The starting design was a 116-residue nanobody (VHH), modelled against the bacterial ATP synthase epsilon chain, where it lay across a surface made largely of β-strands.

Target sequence: MKFFLEIITPERLAYKDEVDMVTAPTARGIIGVLAHHVPLFTRLLDGEVKITKGSEEFFLAIGGGFMEVTKDRVSILVTRAVHARELNEVEIKKAESRARDALSRGVKGAELVEAQSLLRRTLLEMKVVRRKRLVIH

Starting nanobody sequence: EVQLVESGGGLVQAGGSLRLSCAASGSISSIRFMGWYRQAPGKQRVVVASINSRGGTFYSNSVKGRFTISRDNAKNTVYLQMNSLKPEDTAVYYCWLYDSSSNFYWGQGTQVTVSS

Modelled complex:
Amino acid sequence: MKFFLEIITPERLAYKDEVDMVTAPTARGIIGVLAHHVPLFTRLLDGEVKITKGSEEFFLAIGGGFMEVTKDRVSILVTRAVHARELNEVEIKKAESRARDALSRGVKGAELVEAQSLLRRTLLEMKVVRRKRLVIH
Amino acid sequence: EVQLVESGGGLVQAGGSLRLSCAASGSISSIRFMGWYRQAPGKQRVVVASINSRGGTFYSNSVKGRFTISRDNAKNTVYLQMNSLKPEDTAVYYCWLYDSSSNFYWGQGTQVTVSS
């Protein structure tokens, strides 16, 4: 049984389709949503969203936001959503190196917050992009 | 076409309060979500608070207990009451709306500046 899923960011509609399951990171843990799930309105953390459609799995790196589950659809509104195939591992490693260099220099104030946020984001994106590397052959 | 007009921003001292308003006008389909994002200098736009069509509310951890979102359905207007303001709350606050036709709309933003 499928349900309608949408993933929305300030910049775009990042995903829209009928799917079998969506897995998302909440403050109480990772939850899976199937068709006919009870109504739910909850905060999402930065993390990995997994979408299951038939035999395929799709992975996105998201920024924080919220998820609304209704009778006939699931809506995920987040600050960012980047599909694994949109990620560039070389650019992620460059951004990670920049963040680590800033932290090692002992930056403070707004620059510290920015470096910590960038590091957290790049580590998540590396996890998501590496999901694709499990597909060999 | 939908337009969102924010008001209520300004300069305030730490510990103070502001109330933001955002009115939606134009050819509005049924509203599914309204809410507020904010963008501090040099940072990404982040969620602040949202409200769904049934009055369910959601807040980021950084504002929970200090900010209150509400809406007036008859006026297609959402409000953000901001209490106990901190310098960290300084940002441009954007109203947003998501309708039943899957259209997403942003306001132009209103500046909130909290001085220490």

All structures and binding outcomes described here were predicted by computer, and none was measured. Residues are numbered sequentially along each chain, without an antibody numbering scheme.

The binder's F33 in CDR1 and W96 in CDR3 rested on the target's hydrophobic F66 and L77. From CDR2, S50 and F58 also met target F66, while N52 and F58 lay against target F41. The binder's R32 formed salt bridges with target E6 and E68, and its N52 and R54 also engaged E68. Further along CDR3, Y98 and S102 hydrogen-bonded to target E6, and F104 covered target I8 and P10. Each candidate was made from, and compared with, the best design so far, termed the template.

## Candidate 1: F33K and G56Y

The binder with F33K and G56Y was predicted to fall far short of the starting design. Its F33 had packed against target F66, E68, S75 and L77, whereas G56 had only grazed target F41. The variant could not be placed reliably, so its contacts were unknown. Burying a charged lysine on a largely hydrophobic patch may have been costly, but so may replacing a flexible glycine with a bulky ring. Neither substitution was kept.

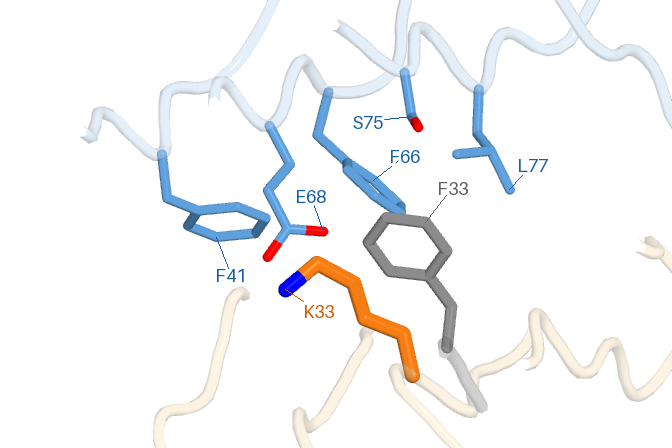
Binder substitution F33K beside target F41, F66, E68, S75 and L77, with the old side chain in gray, the new one in orange and target residues in blue. Only one of the repeated predictions is pictured each time, with dashes for its possible hydrogen bonds; some don't hold up in repeat predictions, and the text doesn't count them.

## Candidate 2: F104Q

Much tighter binding was computed for F104Q. The phenylalanine had lain on target I8 and P10. Glutamine kept the I8 contact and hydrogen-bonded to the backbone of target T9, while the binder's F33 gained contact with target F41. The amide probably satisfied a backbone group on this strand, which a phenyl ring could not do. This candidate became the template.

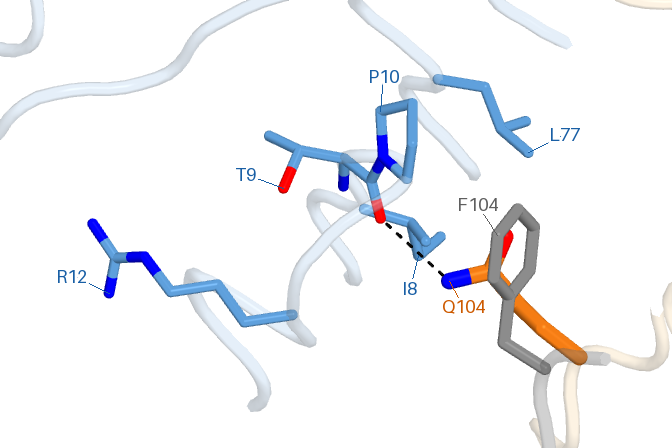
Binder substitution F104Q with target I8, T9, P10, R12 and L77.

## Candidate 3: F58Y and Q104M

With F58Y and Q104M, binding was expected to decrease relative to the template. Tyrosine preserved the packing on target F41, R43 and F66 and hydrogen-bonded to the backbone of G65. Methionine still touched target I8 but lost the bond to T9, and the binder's F33 and N52 both left target F41. The missing T9 bond was a plausible cause, although the two substitutions were not separated. The template was retained.

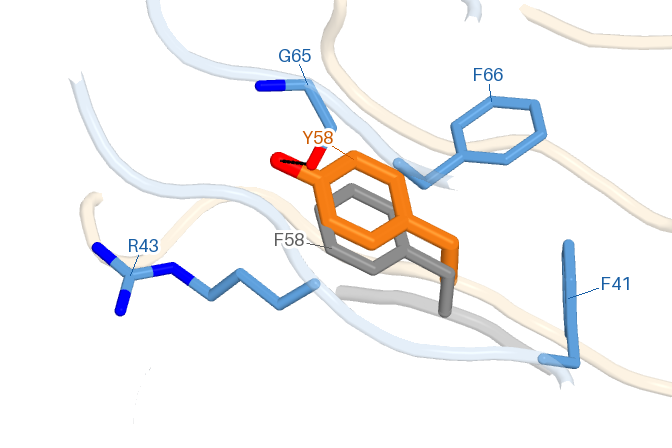
Binder substitution F58Y among target F41, R43, G65 and F66.

## Candidate 4: M34V and Q104L

The variant carrying M34V and Q104L was modelled as binding less tightly than the template. Binder position 34, in CDR1, made no lasting target contact with either side chain. Leucine at 104 packed on target I8 but could not bond to T9. New hydrogen bonds from binder S102 to target K16 and from binder W106 to the target's P10 backbone apparently did not compensate, and binder F33 and N52 again lost target F41. An indirect effect of M34V remained possible, and both substitutions were dropped.

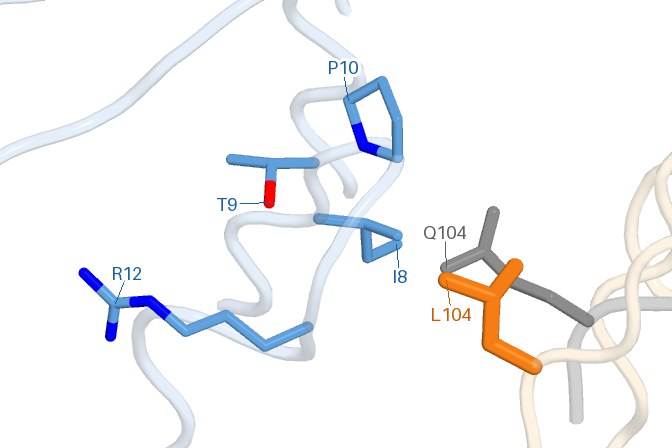
Binder substitution Q104L near target I8, T9, P10 and R12.

## Candidate 5: Q104Y

The binder with Q104Y was predicted to underperform the template by a wide margin. Tyrosine gave up target I8 and T9 for packing and backbone hydrogen bonds at E11, R12 and L13. Elsewhere, binder F33 lost target F41 and binder W96 lost target F66. The location of a hydrogen bond thus seemed to matter more than simply having one, and Q104 stayed.

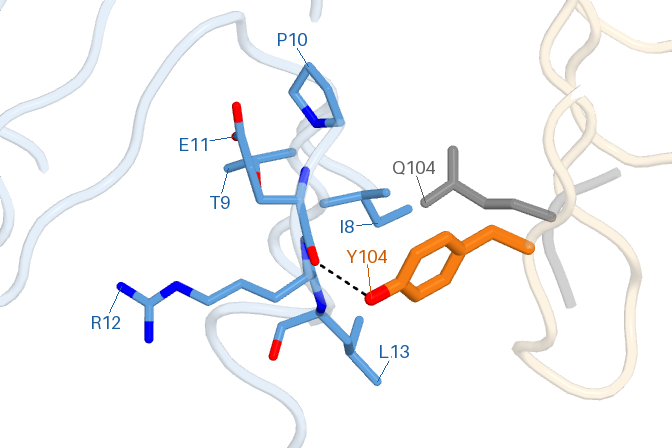
Binder substitution Q104Y along the target segment from I8 to L13.

## Candidate 6: S50T

For S50T, computed binding was essentially unaltered. Serine and threonine both packed on target F66 from this CDR2 position. The extra methyl group found no new partner, and contacts lapsed between binder N52 and target F41 and between binder W96 and target F66, at no evident net cost. The template kept serine.

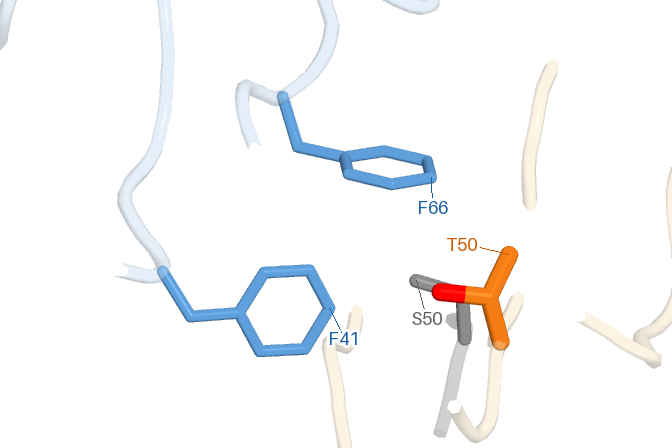
Binder substitution S50T facing target F41 and F66.

## Candidate 7: F33L

Once F33L was introduced, binding was expected to stay level with the template. Phenylalanine had reached target F41, F66, E68, S75 and L77, whereas leucine met only F41. New contacts from binder F58 to target T42 and from binder S102 to target K16 may have offset the loss. The smaller hydrophobic residue was tolerated but not adopted.

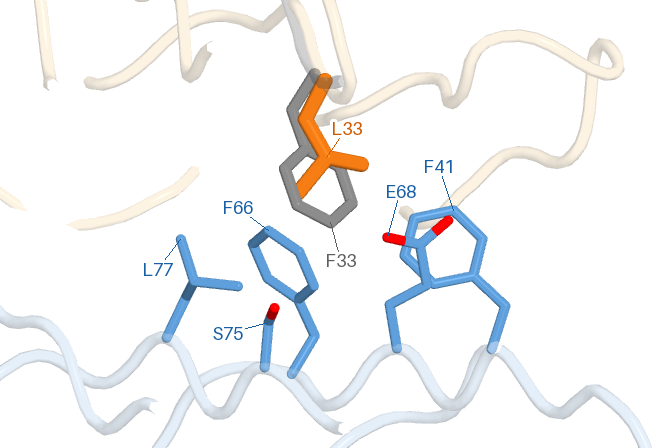
Binder substitution F33L with target F41, F66, E68, S75 and L77.

## Candidate 8: S102E

The S102E variant was predicted to bind about as tightly as the template. Serine had hydrogen-bonded to target E6. Glutamate instead formed salt bridges with target K16 and R73, but brought its negative charge close to E6. Attraction and repulsion may have roughly cancelled on this patch of mixed charge, and the template was unchanged.

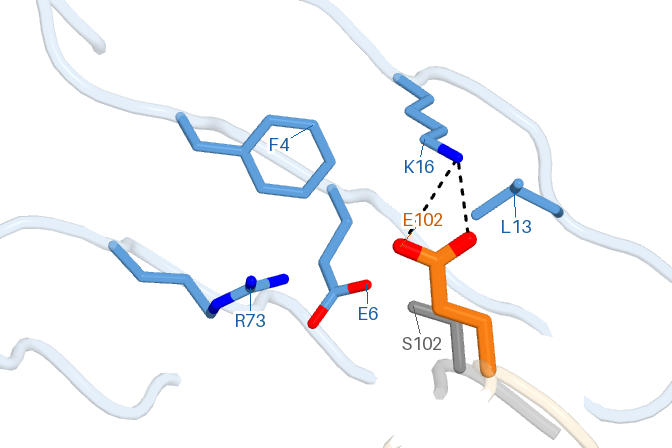
Binder substitution S102E amid target F4, E6, L13, K16 and R73.

## Candidate 9: G56N and F58Q

The binder with G56N and F58Q, both in CDR2, was predicted to outbind the template. Asparagine, like glycine, only brushed target F41. Glutamine gave up the ring's packing on target R43 and G65, kept F41 and F66, added T42 and hydrogen-bonded to the F41 backbone. Binder F33 and W96 meanwhile lost touch with target F66. The backbone bond offered a likely explanation, but neither substitution was tested alone. Both were carried into the new template.

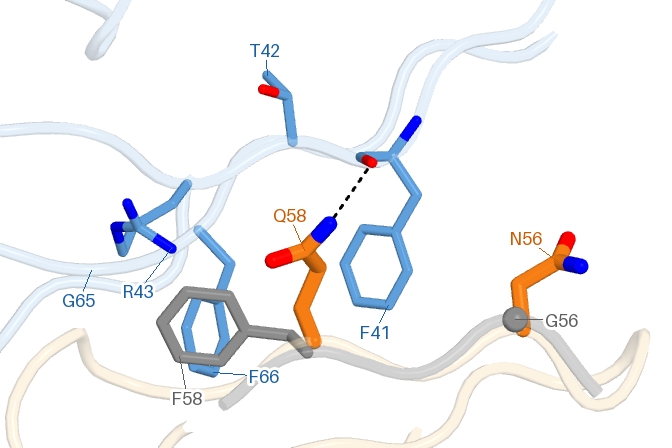
Binder substitutions F58Q and G56N beside target F41, T42, R43, G65 and F66.

## Candidate 10: T57M

No appreciable change in binding was computed for T57M. Both side chains at this CDR2 position made only marginal contact with target F41, although the neighbouring binder N56 now settled against it. Position 57 appeared to contribute little directly, and methionine was not retained.

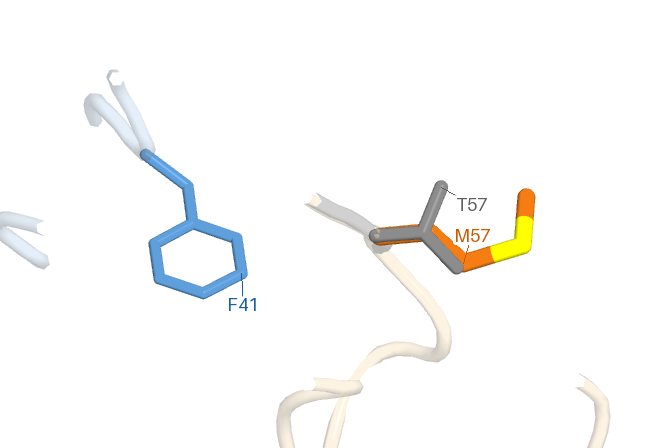
Binder substitution T57M near target F41.

## Candidate 11: R32K and T57Y

With R32K and T57Y in place, binding was expected to remain at the template's level. Lysine preserved arginine's salt bridge to target E6 and its proximity to the like-charged target R73, although it no longer packed on R73. Tyrosine at 57 scarcely reached target F41, as had been true of threonine. Conserving the positive charge may have been sufficient at position 32. Neither substitution went forward.

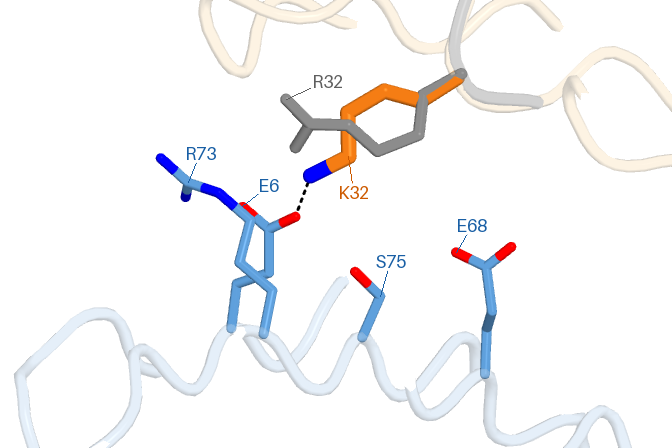
Binder substitution R32K with target E6, E68, R73 and S75.

## Candidate 12: S50V

The S50V variant bound, in the model, about as tightly as the template. Valine extended serine's contact with target F66 to F41 and L77. A small nonpolar side chain suited these hydrophobic neighbours, and the contacts did not explain why the added packing brought no gain. Serine was kept.

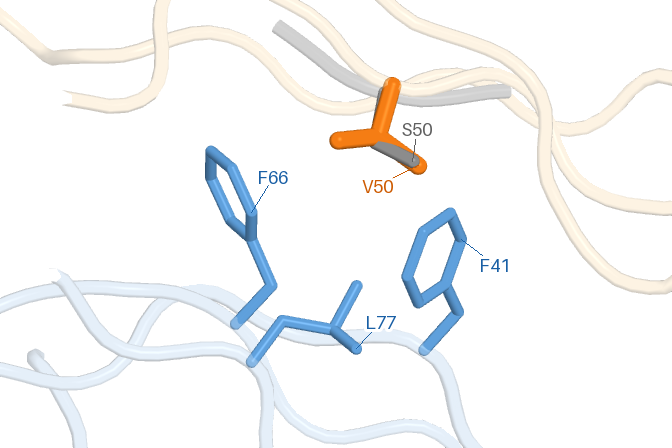
Binder substitution S50V against target F41, F66 and L77.

## Candidate 13: R32D and F33Y

The binder with R32D and F33Y was predicted to perform far below the template. Aspartate exchanged the salt bridge with target E6 for one with target R73. Tyrosine still packed on target E68, S75 and L77 and added a hydrogen bond to E68, but lost F41. Either the charge reversal near the target's acidic residues or the longer, more polar aromatic side chain could have been responsible. Both were discarded.

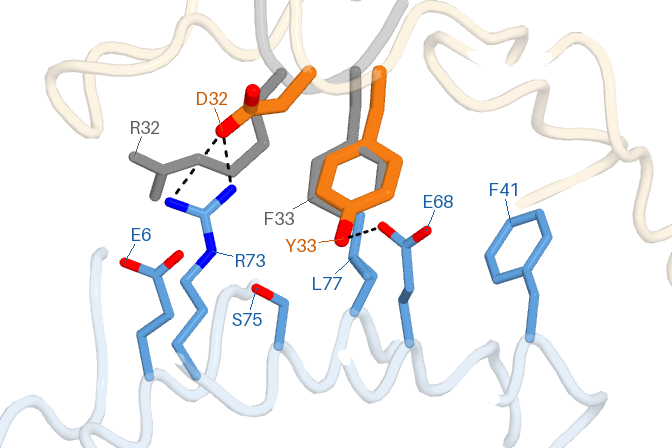
Binder substitutions F33Y and R32D among target E6, F41, E68, R73, S75 and L77.

## Candidate 14: F33W

Much weaker binding was computed for F33W. Tryptophan retained phenylalanine's contacts with target F41, E68, S75 and L77 and also hydrogen-bonded to E68, so the contacts alone did not account for the decline. Given the earlier tolerance of leucine, the larger indole may have fitted only with strain. The template kept F33.

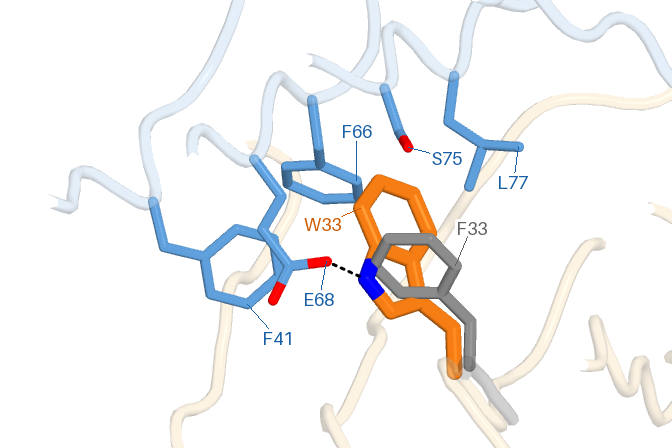
Binder substitution F33W beside target F41, F66, E68, S75 and L77.

## Candidate 15: R32K and Y98T

Once R32K and Y98T were combined, binding was expected to fall relative to the template. Lysine kept the salt bridge to target E6 and gained a hydrogen bond to target S75. In CDR3, Y98 had bonded to target E6 and packed on E6 and I8, whereas the short threonine hardly reached I8. New backbone bonds from binder S100 and S101 to target R73 and K16 did not make up the difference. Because R32K had been tolerated alongside T57Y, Y98T was the likelier cause. The template stood.

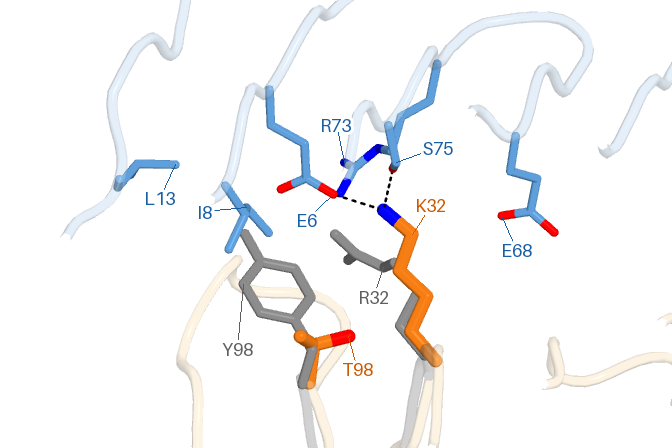
Binder substitutions R32K and Y98T with target E6, I8, L13, E68, R73 and S75.

## Candidate 16: S50N

The S50N variant was predicted to bind less tightly than the template. Asparagine packed on target F66 as serine had, leaving no clear explanation in the contacts. Since threonine and valine had been tolerated, the longer, more polar amide may have been costly to bury beside the ring. It was not adopted.

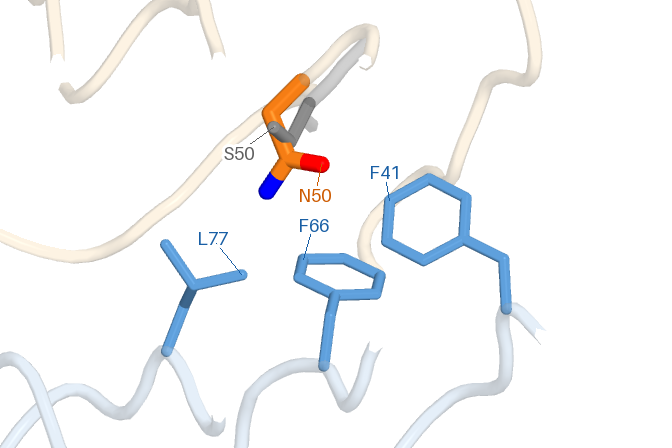
Binder substitution S50N next to target F41, F66 and L77.

## The final design and the target's preferences

The best design was candidate 9, which differed from the start by G56N, F58Q and F104Q. Its predicted binding was far better than that of the starting nanobody, although the interface was modelled with only moderate confidence.

Final sequence: EVQLVESGGGLVQAGGSLRLSCAASGSISSIRFMGWYRQAPGKQRVVVASINSRGNTQYSNSVKGRFTISRDNAKNTVYLQMNSLKPEDTAVYYCWLYDSSSNQYWGQGTQVTVSS

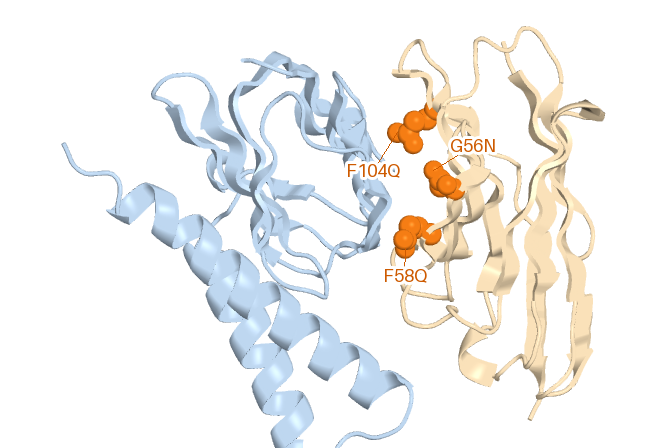
The whole final complex, with the target in pale blue, the binder in pale orange and the side chains that differ from the start as orange spheres.

The predictions favored a binder that covered the target's hydrophobic F41, F66 and L77 while hydrogen-bonding to nearby backbone. The clearest preference was for glutamine at binder position 104, packed on target I8 and bonded to the T9 backbone. Glutamine at 58 made a similar bond to target F41, although its benefit was seen only together with N56. Binder position 33 suited a moderately sized hydrophobic residue, phenylalanine or leucine, and position 50 a small one, whether serine, threonine or valine. Around target E6, the favored designs held a positive residue at binder position 32 and tyrosine at 98, though this evidence came from paired substitutions. Binder N52 and W96, on target E68 and L77 respectively, were never varied, while positions 57 and 102 accepted the changes tried without gain.

The predictions argued directly against tyrosine at binder position 104, tryptophan at 33 and asparagine at 50. Less conclusively, they disfavored methionine or leucine at 104, lysine or tyrosine at 33, aspartate at 32 and threonine at 98. Overall, they favored well-placed amides reaching the target's backbone over added bulk or charge.